# Nanobody design against a Streptomyces CdiI immunity protein

The target is a CdiI immunity protein domain-containing protein from Streptomyces, possibly a single domain of it.

Target sequence: MPHLSSDESVRNFFECFLGVEFVDDIDKFRPNIVRRDKRKGDVVRDTPLARHVREALEYLLRERPVTAEQWGQLTHVFFYEEDRLYAYLQDLYDYFYADRKEPPVAPDPEAPPPEKFW

Starting nanobody (VHH), numbered sequentially along the chain: QVQLVESGGGLVQTGGSLRLSCAASGRTFSIKAMGWFRQAPGKEREFVSSILWEFGATFYANSVKGRFTISRDNAKNTVYLQMNSLKAEDTAVYYCAARTKGGLRIESPESYQYWGQGTQVTVSS

Modelled complex:
Amino acid sequence: MPHLSSDESVRNFFECFLGVEFVDDIDKFRPNIVRRDKRKGDVVRDTPLARHVREALEYLLRERPVTAEQWGQLTHVFFYEEDRLYAYLQDLYDYFYADRKEPPVAPDPEAPPPEKFW
Amino acid sequence: QVQLVESGGGLVQTGGSLRLSCAASGRTFSIKAMGWFRQAPGKEREFVSSILWEFGATFYANSVKGRFTISRDNAKNTVYLQMNSLKAEDTAVYYCAARTKGGLRIESPESYQYWGQGTQVTVSS
């Protein structure tokens, strides 16, 4: 498969939410990905949306095509450190597609940047 | 320009069902989401449900989750709200709304640029 640019990889993921406030709405979004099954527990839905979000997250986590700075510029969600960004994306993946029970913790938009990255 | 026309409101007993429709016309290619808000007398307009255009993600207010279902007919540029297990608290004027811009909260009325005239839903015991 051709590789995506940094911008393309972010847009490929972020368009699934179409300007929904990413941080505040993740728990409200999850039912679009996962349904409750009486016997199996949470089951990933077989829908274009659930497949697209999965593929976009897997690409981001595998290729790491974007820095935290680029992510902040494109999305206005500021992680400041690359490892924090990809830890959040991994937690989001696990919340949707694996066994994480709680939504991932997003950066506090009111918190100052870490001083060592000035 | 987008025009929205609601239909399907009316009087129904507690526990009953209604189906609202909202047909969009005009520059419908610009629509990013459509949804429903409601306003009871003396209260602020509150979010009920919405559906995103591209992949059809749905959102529901907690007070209606499990009872109401939003859906869309892409060919007709029409959204529907199936309202089941209706309660007296659901009595309100229901407004269809359309959003043509991103970057704002899906549940905020300020996120929606176009509005219908509203349809009355009255739930009696």

All structures and effects on binding described here are computed estimates, and none has been tested by experiment.

## Round 1: F55L and I106F

F55L shrinks the binder's Phe55, in CDR2, which rests against the target's Leu49 and His52. I106F enlarges Ile106, in CDR3, which only grazes the target's Val20 and Asp25.

With both edits applied, binding is predicted to go down, and the starting design remains the incumbent. The variant has no reliable pose from which to read contacts. Leucine may cover the helical surface less well than a ring, or phenylalanine may crowd CDR3, but the effects cannot be separated.

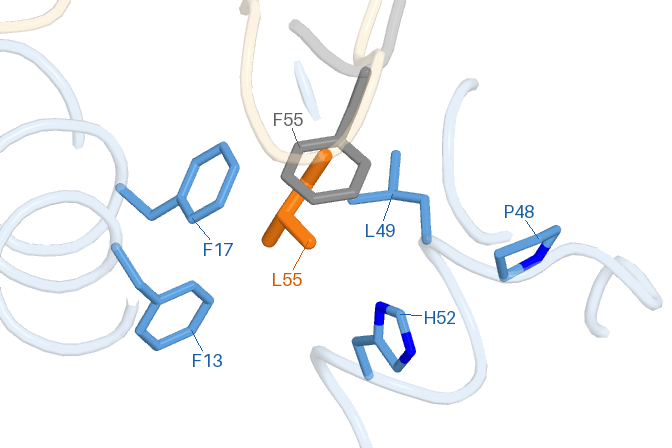
F55L near the target's Phe13, Phe17, Pro48, Leu49 and His52, with the old side chain in gray, the new one in orange and target residues in blue. In every panel, a dashed line is a polar contact in that particular model; the description keeps to bonds found in a majority of the models.

## Round 2: E54K, K101R and L104K

E54K reverses a charge in CDR2, while K101R and L104K alter CDR3. Neither Glu54 nor Lys101 has a lasting contact with the target, and Leu104 makes a backbone-to-backbone hydrogen bond with the target's Gly19.

The binder bearing these edits is expected to hold the target better than the incumbent, and all three carry forward. Lys54 lies against the target's Glu15 and forms a salt bridge with it. The backbone of Lys104 now pairs with that of the target's Glu21, Arg101 still finds no steady partner, and Phe55 loses touch with Leu49. Added positive charge plausibly suits this acidic stretch of the target, though no single edit can take the credit.

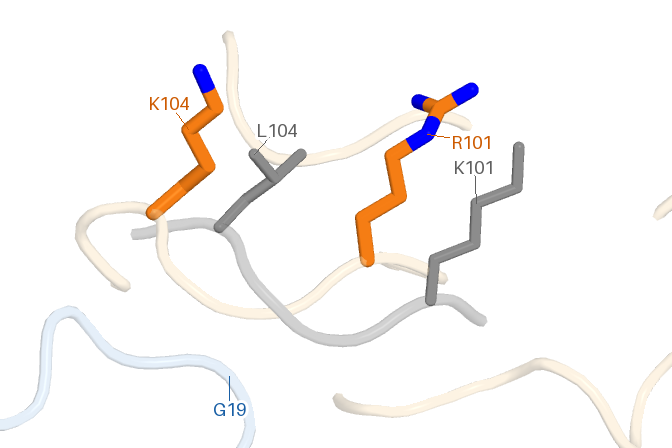
L104K and K101R, shown with the target's Gly19.

## Round 3: R105S

In the incumbent, Arg105 of CDR3 lies along the target's Glu21 and forms a salt bridge with it, while also sitting close to the target's positively charged Lys28.

R105S leaves the nanobody a stronger predicted binder, and the edit is kept. Ser105 hydrogen bonds to the target's Asp25. A short, neutral side chain probably relieves repulsion from Lys28 while still offering a polar contact. A salt bridge can be worth giving up when the same charge has an unfavorable neighbor.

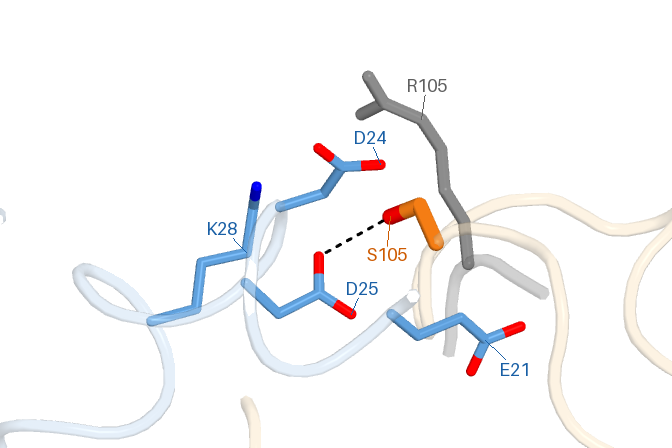
R105S among the target's Glu21, Asp24, Asp25 and Lys28.

## Round 4: L52F and A57S

Both edits fall in CDR2. Leu52 sits against the target's Phe17 and Leu18, and Ala57 against its Phe29 and Asn32.

Under L52F and A57S, the modeled interface becomes much weaker, so both are dropped. No dependable pose emerges. A rigid ring may not fit the space that leucine fills, and a hydroxyl may be poorly suited to the surface of Phe29. Either edit, or both, could be responsible.

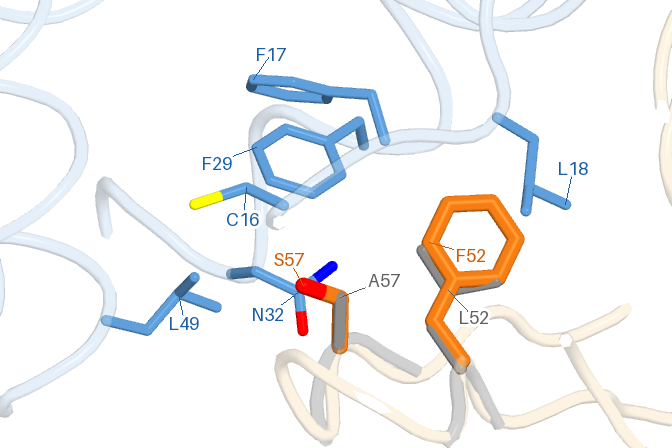
L52F and A57S laid onto the earlier design's pose, with the target's Cys16, Phe17, Leu18, Phe29, Asn32 and Leu49.

## Round 5: I106K

The binder's Ile106 now leans on the target's Asp25 and hydrogen bonds to it through its own backbone.

If I106K is applied, predicted binding falls sharply, and the incumbent stands. Lys106 forms a salt bridge with Asp25, and it touches Gly19 and pairs with its backbone, but it also brings a positive charge near the target's Lys28. Elsewhere, the binder's Phe55 gains contact with Asn12 and Ser105 with Glu21. However, Ser105 loses its bond to Asp25, and both Phe59 and Glu107 stop packing against Lys28. Repulsion and a rearranged CDR3 seem to cost more than the new contacts supply.

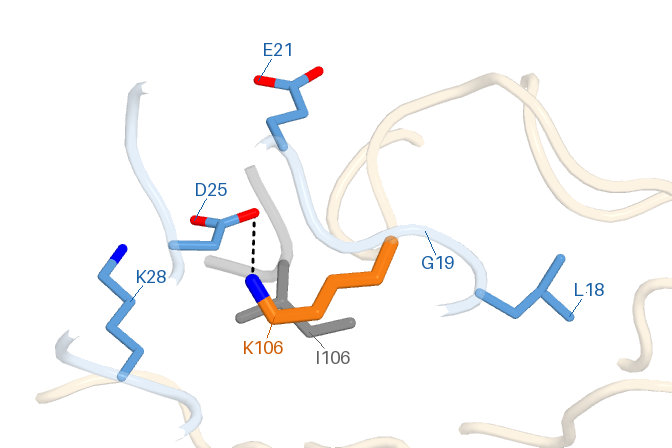
I106K with the target's Leu18, Gly19, Glu21, Asp25 and Lys28.

## Round 6: F59L

The ring of Phe59, in CDR2, spans Lys28 and Phe29 on a target helix.

The binder bearing F59L is predicted to stick far less well than the incumbent, which stays in place. Leu59 still reaches Lys28 but no longer meets Phe29. Leucine is hydrophobic too, so the likely difference lies in the reach and flat face of the aromatic ring.

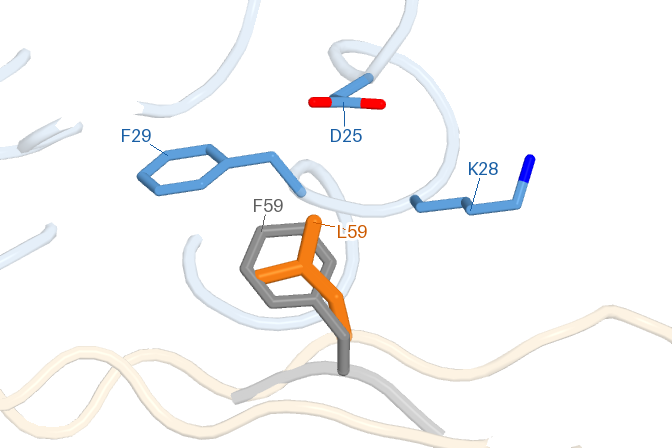
F59L beside the target's Asp25, Lys28 and Phe29.

## Round 7: R99G, S105R and I106G

All three edits lie in CDR3. Arg99 touches the target's Leu18, Ser105 hydrogen bonds to its Asp25, and Ile106 meets Asp25 through both packing and a backbone hydrogen bond.

Together they leave a much weaker binder in the prediction, and none is retained. The complex cannot be placed with confidence. S105R undoes the favorable edit of round 3, and the glycines remove side chains and probably loosen the loop, but each edit's share is unknown.

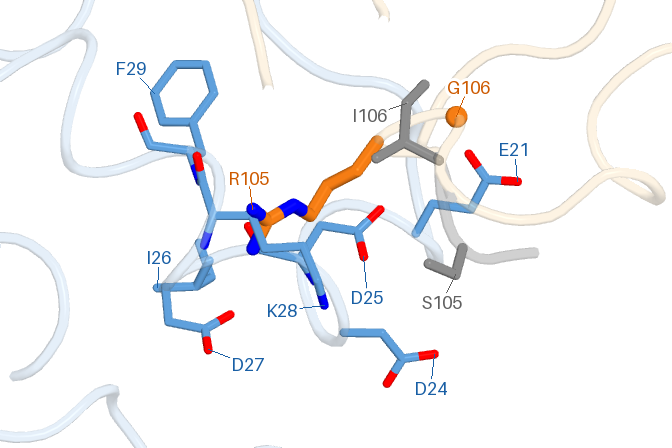
S105R and I106G laid onto the earlier design's pose, with the target's Glu21 and Asp24 through Phe29.

## Round 8: G103L

Gly103, in CDR3, has no side chain and uses its backbone to hydrogen bond to the target's Glu21.

Under G103L, the interface is expected to become weaker, and glycine stays. Leu103 merely brushes the target's Glu21 and His76, and the hydrogen bond is gone. The binder's Ile106 also loses both its packing and its backbone bond with Asp25. Glycine may permit a loop shape that presents these backbone groups to the target.

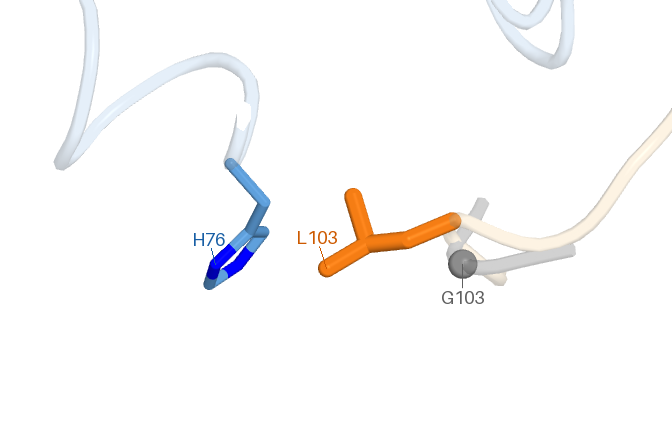
G103L near the target's His76, with the old binder laid onto the new pose.

## Round 9: K54Y and S105G

K54Y replaces the CDR2 lysine that lies against the target's Glu15 and forms a salt bridge with it. S105G removes the CDR3 hydroxyl that bonds to the target's Asp25.

If these edits are made, computed binding drops steeply, and the incumbent is unchanged. No trustworthy pose is found. Each edit takes away a partner for an acidic target residue, and this round alone cannot tell which matters more.

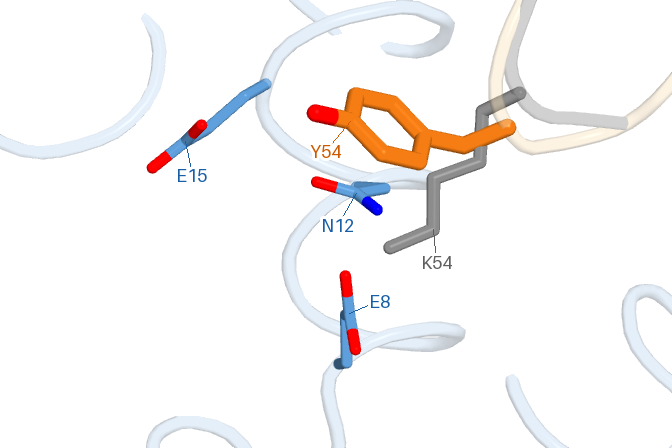
K54Y with the target's Glu8, Asn12 and Glu15.

## Round 10: K54Y

Here K54Y comes alone, replacing the lysine paired with the target's Glu15 while Ser105 stays in place.

This binder is predicted to hold the target far worse than the incumbent and is set aside. Again there is no reliable pose, so K54Y suffices for a large loss without S105G. Lost charge pairing probably contributes. Yet the starting design had a defined pose with glutamate here, which suggests that tyrosine's bulk also fits poorly.

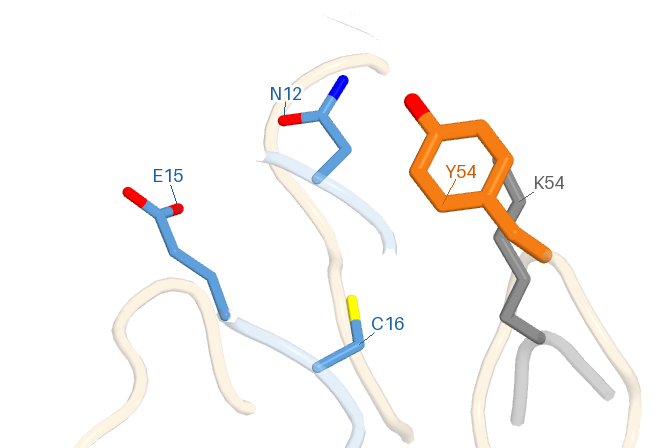
K54Y alongside the target's Asn12, Glu15 and Cys16.

## Round 11: K32I

The binder's Lys32, in CDR1, rests against the target's Leu18.

K32I yields a binder predicted to be stronger, and it becomes the incumbent. Ile32 keeps the contact with Leu18, and the binder's Arg99 gains a hydrogen bond to the backbone of the target's Gly19. A branched, nonpolar side chain is likely a better neighbor for leucine than a charged one, and removing the charge may also help Arg99 settle against the target loop.

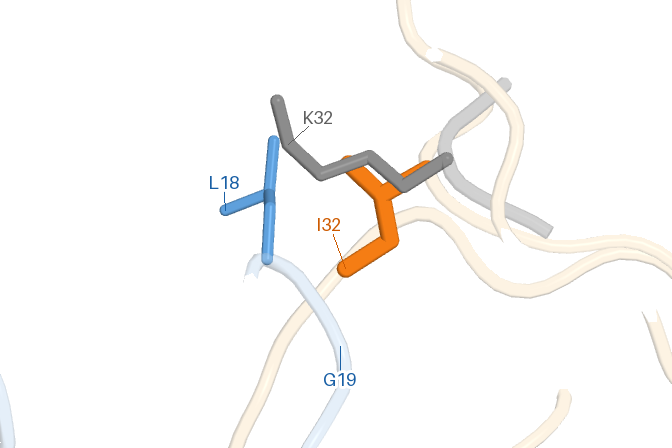
K32I next to the target's Leu18 and Gly19.

## Round 12: L52R

In the incumbent, Leu52 of CDR2 nestles against the target's Phe17 and Gly19.

Under L52R, the predicted interface becomes far weaker, so leucine is retained. The model settles on no convincing pose. Arginine probably forces a long, charged group into a snug nonpolar site. Round 4 is consistent with a size limit here, although its phenylalanine came with another edit.

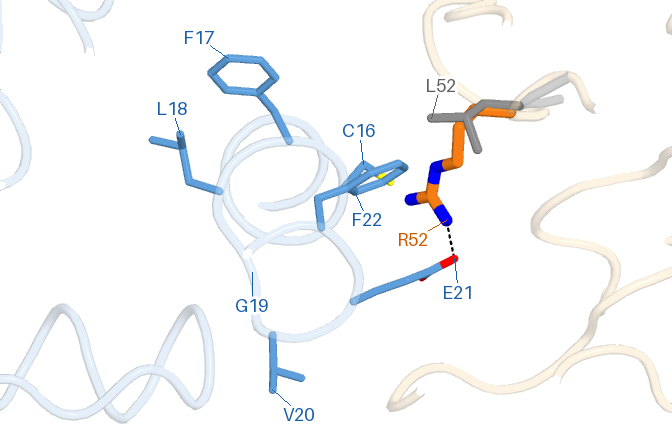
L52R with the target's residues from Cys16 through Phe22.

## Round 13: I32L, F59Y and R99Y

These edits reach all three CDRs. Ile32 contacts the target's Leu18, Phe59 covers its Lys28 and Phe29, and Arg99 hydrogen bonds to the backbone of its Gly19.

With all three applied, binding is expected to go down greatly, and the variant is discarded. The binder shifts on the target. Leu32 has no lasting contact, Tyr59 keeps Phe29 but not Lys28, and Tyr99 lies against Leu18 without the bond to Gly19. The binder's Leu52 also leaves Gly19, and the hydrogen bonds from Ser105 and Ile106 to Asp25 disappear. The shift probably spreads the loss across the interface, and it cannot be pinned on one edit.

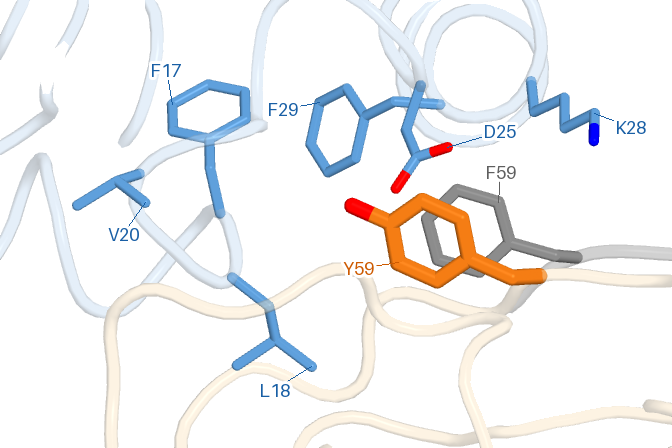
F59Y with the target's Phe17, Leu18, Val20, Asp25, Lys28 and Phe29.

## Round 14: I106T

I106T puts a smaller, polar, similarly branched residue in place of Ile106, which packs against the target's Asp25 and bonds to it through the backbone.

The binder bearing I106T is modeled as sticking much less well than the incumbent, so isoleucine stays. Thr106 preserves the backbone bond but loses the packing. The binder's Phe59 gains contact with Val20, while Leu52 loses Gly19. These modest changes do not fully explain so large a drop. Together with round 5, the result suggests that isoleucine's nonpolar bulk helps seat CDR3.

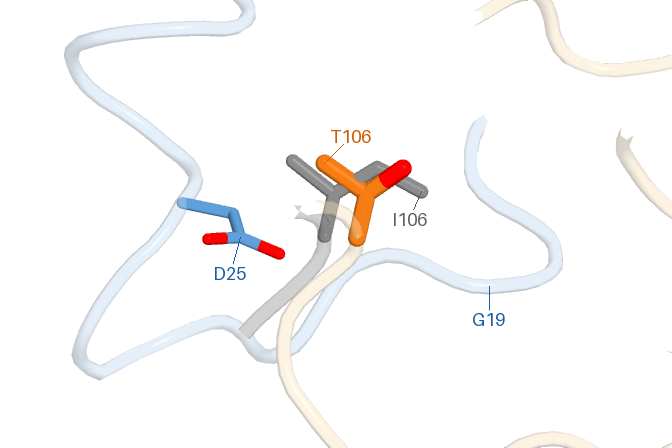
I106T near the target's Gly19 and Asp25.

## Round 15: F55Y and E107D

F55Y adds a hydroxyl to the CDR2 ring that now lies against the target's Glu15, Cys16 and His52. E107D shortens the CDR3 glutamate that rests on the target's Lys28.

The pair leaves the nanobody a stronger predicted binder, and both edits are kept. Tyr55 has the same partners as phenylalanine did. Asp107 still packs against Lys28 and also forms a salt bridge with it, while the binder's Leu52 and Phe59 both gain contact with Val20. The shorter acid may place its charge better, but neither edit is tested alone.

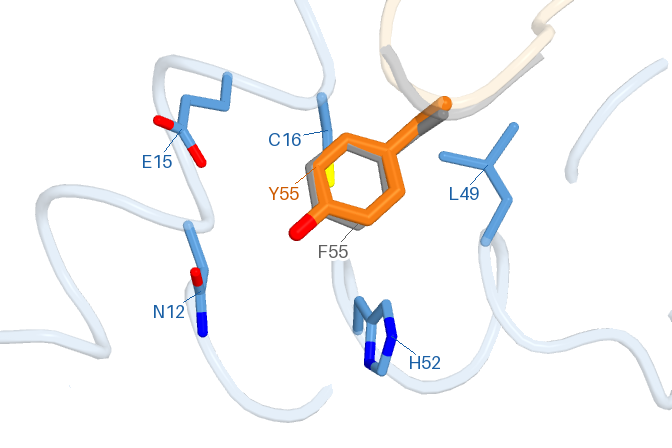
F55Y with the target's Asn12, Glu15, Cys16, Leu49 and His52.

## The final design

The round 15 design is the best overall. It carries K32I, E54K, F55Y, K101R, L104K, R105S and E107D, has a confidently modeled interface, and is predicted to bind far better than the starting nanobody.

Final sequence: QVQLVESGGGLVQTGGSLRLSCAASGRTFSIIAMGWFRQAPGKEREFVSSILWKYGATFYANSVKGRFTISRDNAKNTVYLQMNSLKAEDTAVYYCAARTRGGKSIDSPESYQYWGQGTQVTVSS

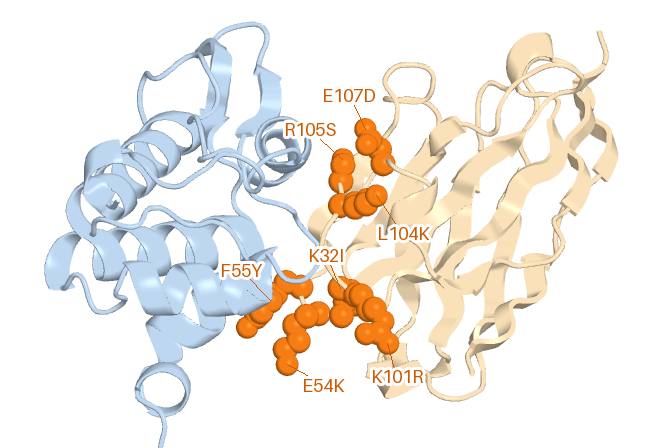
The whole final complex, with the target in pale blue, the binder in pale orange and side chains that differ from the start as orange spheres.

## What this target wants from a binder

The predictions favor closely fitted nonpolar side chains over the target's Phe17 to Val20 and its Phe29. The binder's Ile32 meets Leu18 and Gly19, Leu52 covers Phe17 through Val20, and Phe59 bridges Val20, Lys28 and Phe29. Beside them, the small Ala57 touches Phe29 and Thr58 hydrogen bonds to the target's Asn32.

Near the target's Glu15, they favor lysine at binder position 54, although the final model shows packing there without the earlier salt bridge. Both residues kept at position 55 are aromatic, and the final tyrosine lies against Glu15, Cys16 and His52.

In CDR3, they favor precise polar contacts. Arg99 bonds to the target's Gly19 backbone and forms a salt bridge with Glu21, which the Gly103 backbone also engages. The small Ser105 touches Asp24 and hydrogen bonds to Asp25 and Lys28, Ile106 holds Asp25, and the acidic Asp107 pairs with Lys28.

The predictions disfavor positive charge at binder positions 105 and 106, near the target's Lys28, even when it brings a salt bridge. They also argue against arginine at 52, tyrosine at 54, leucine at 59 or 103, and threonine at 106.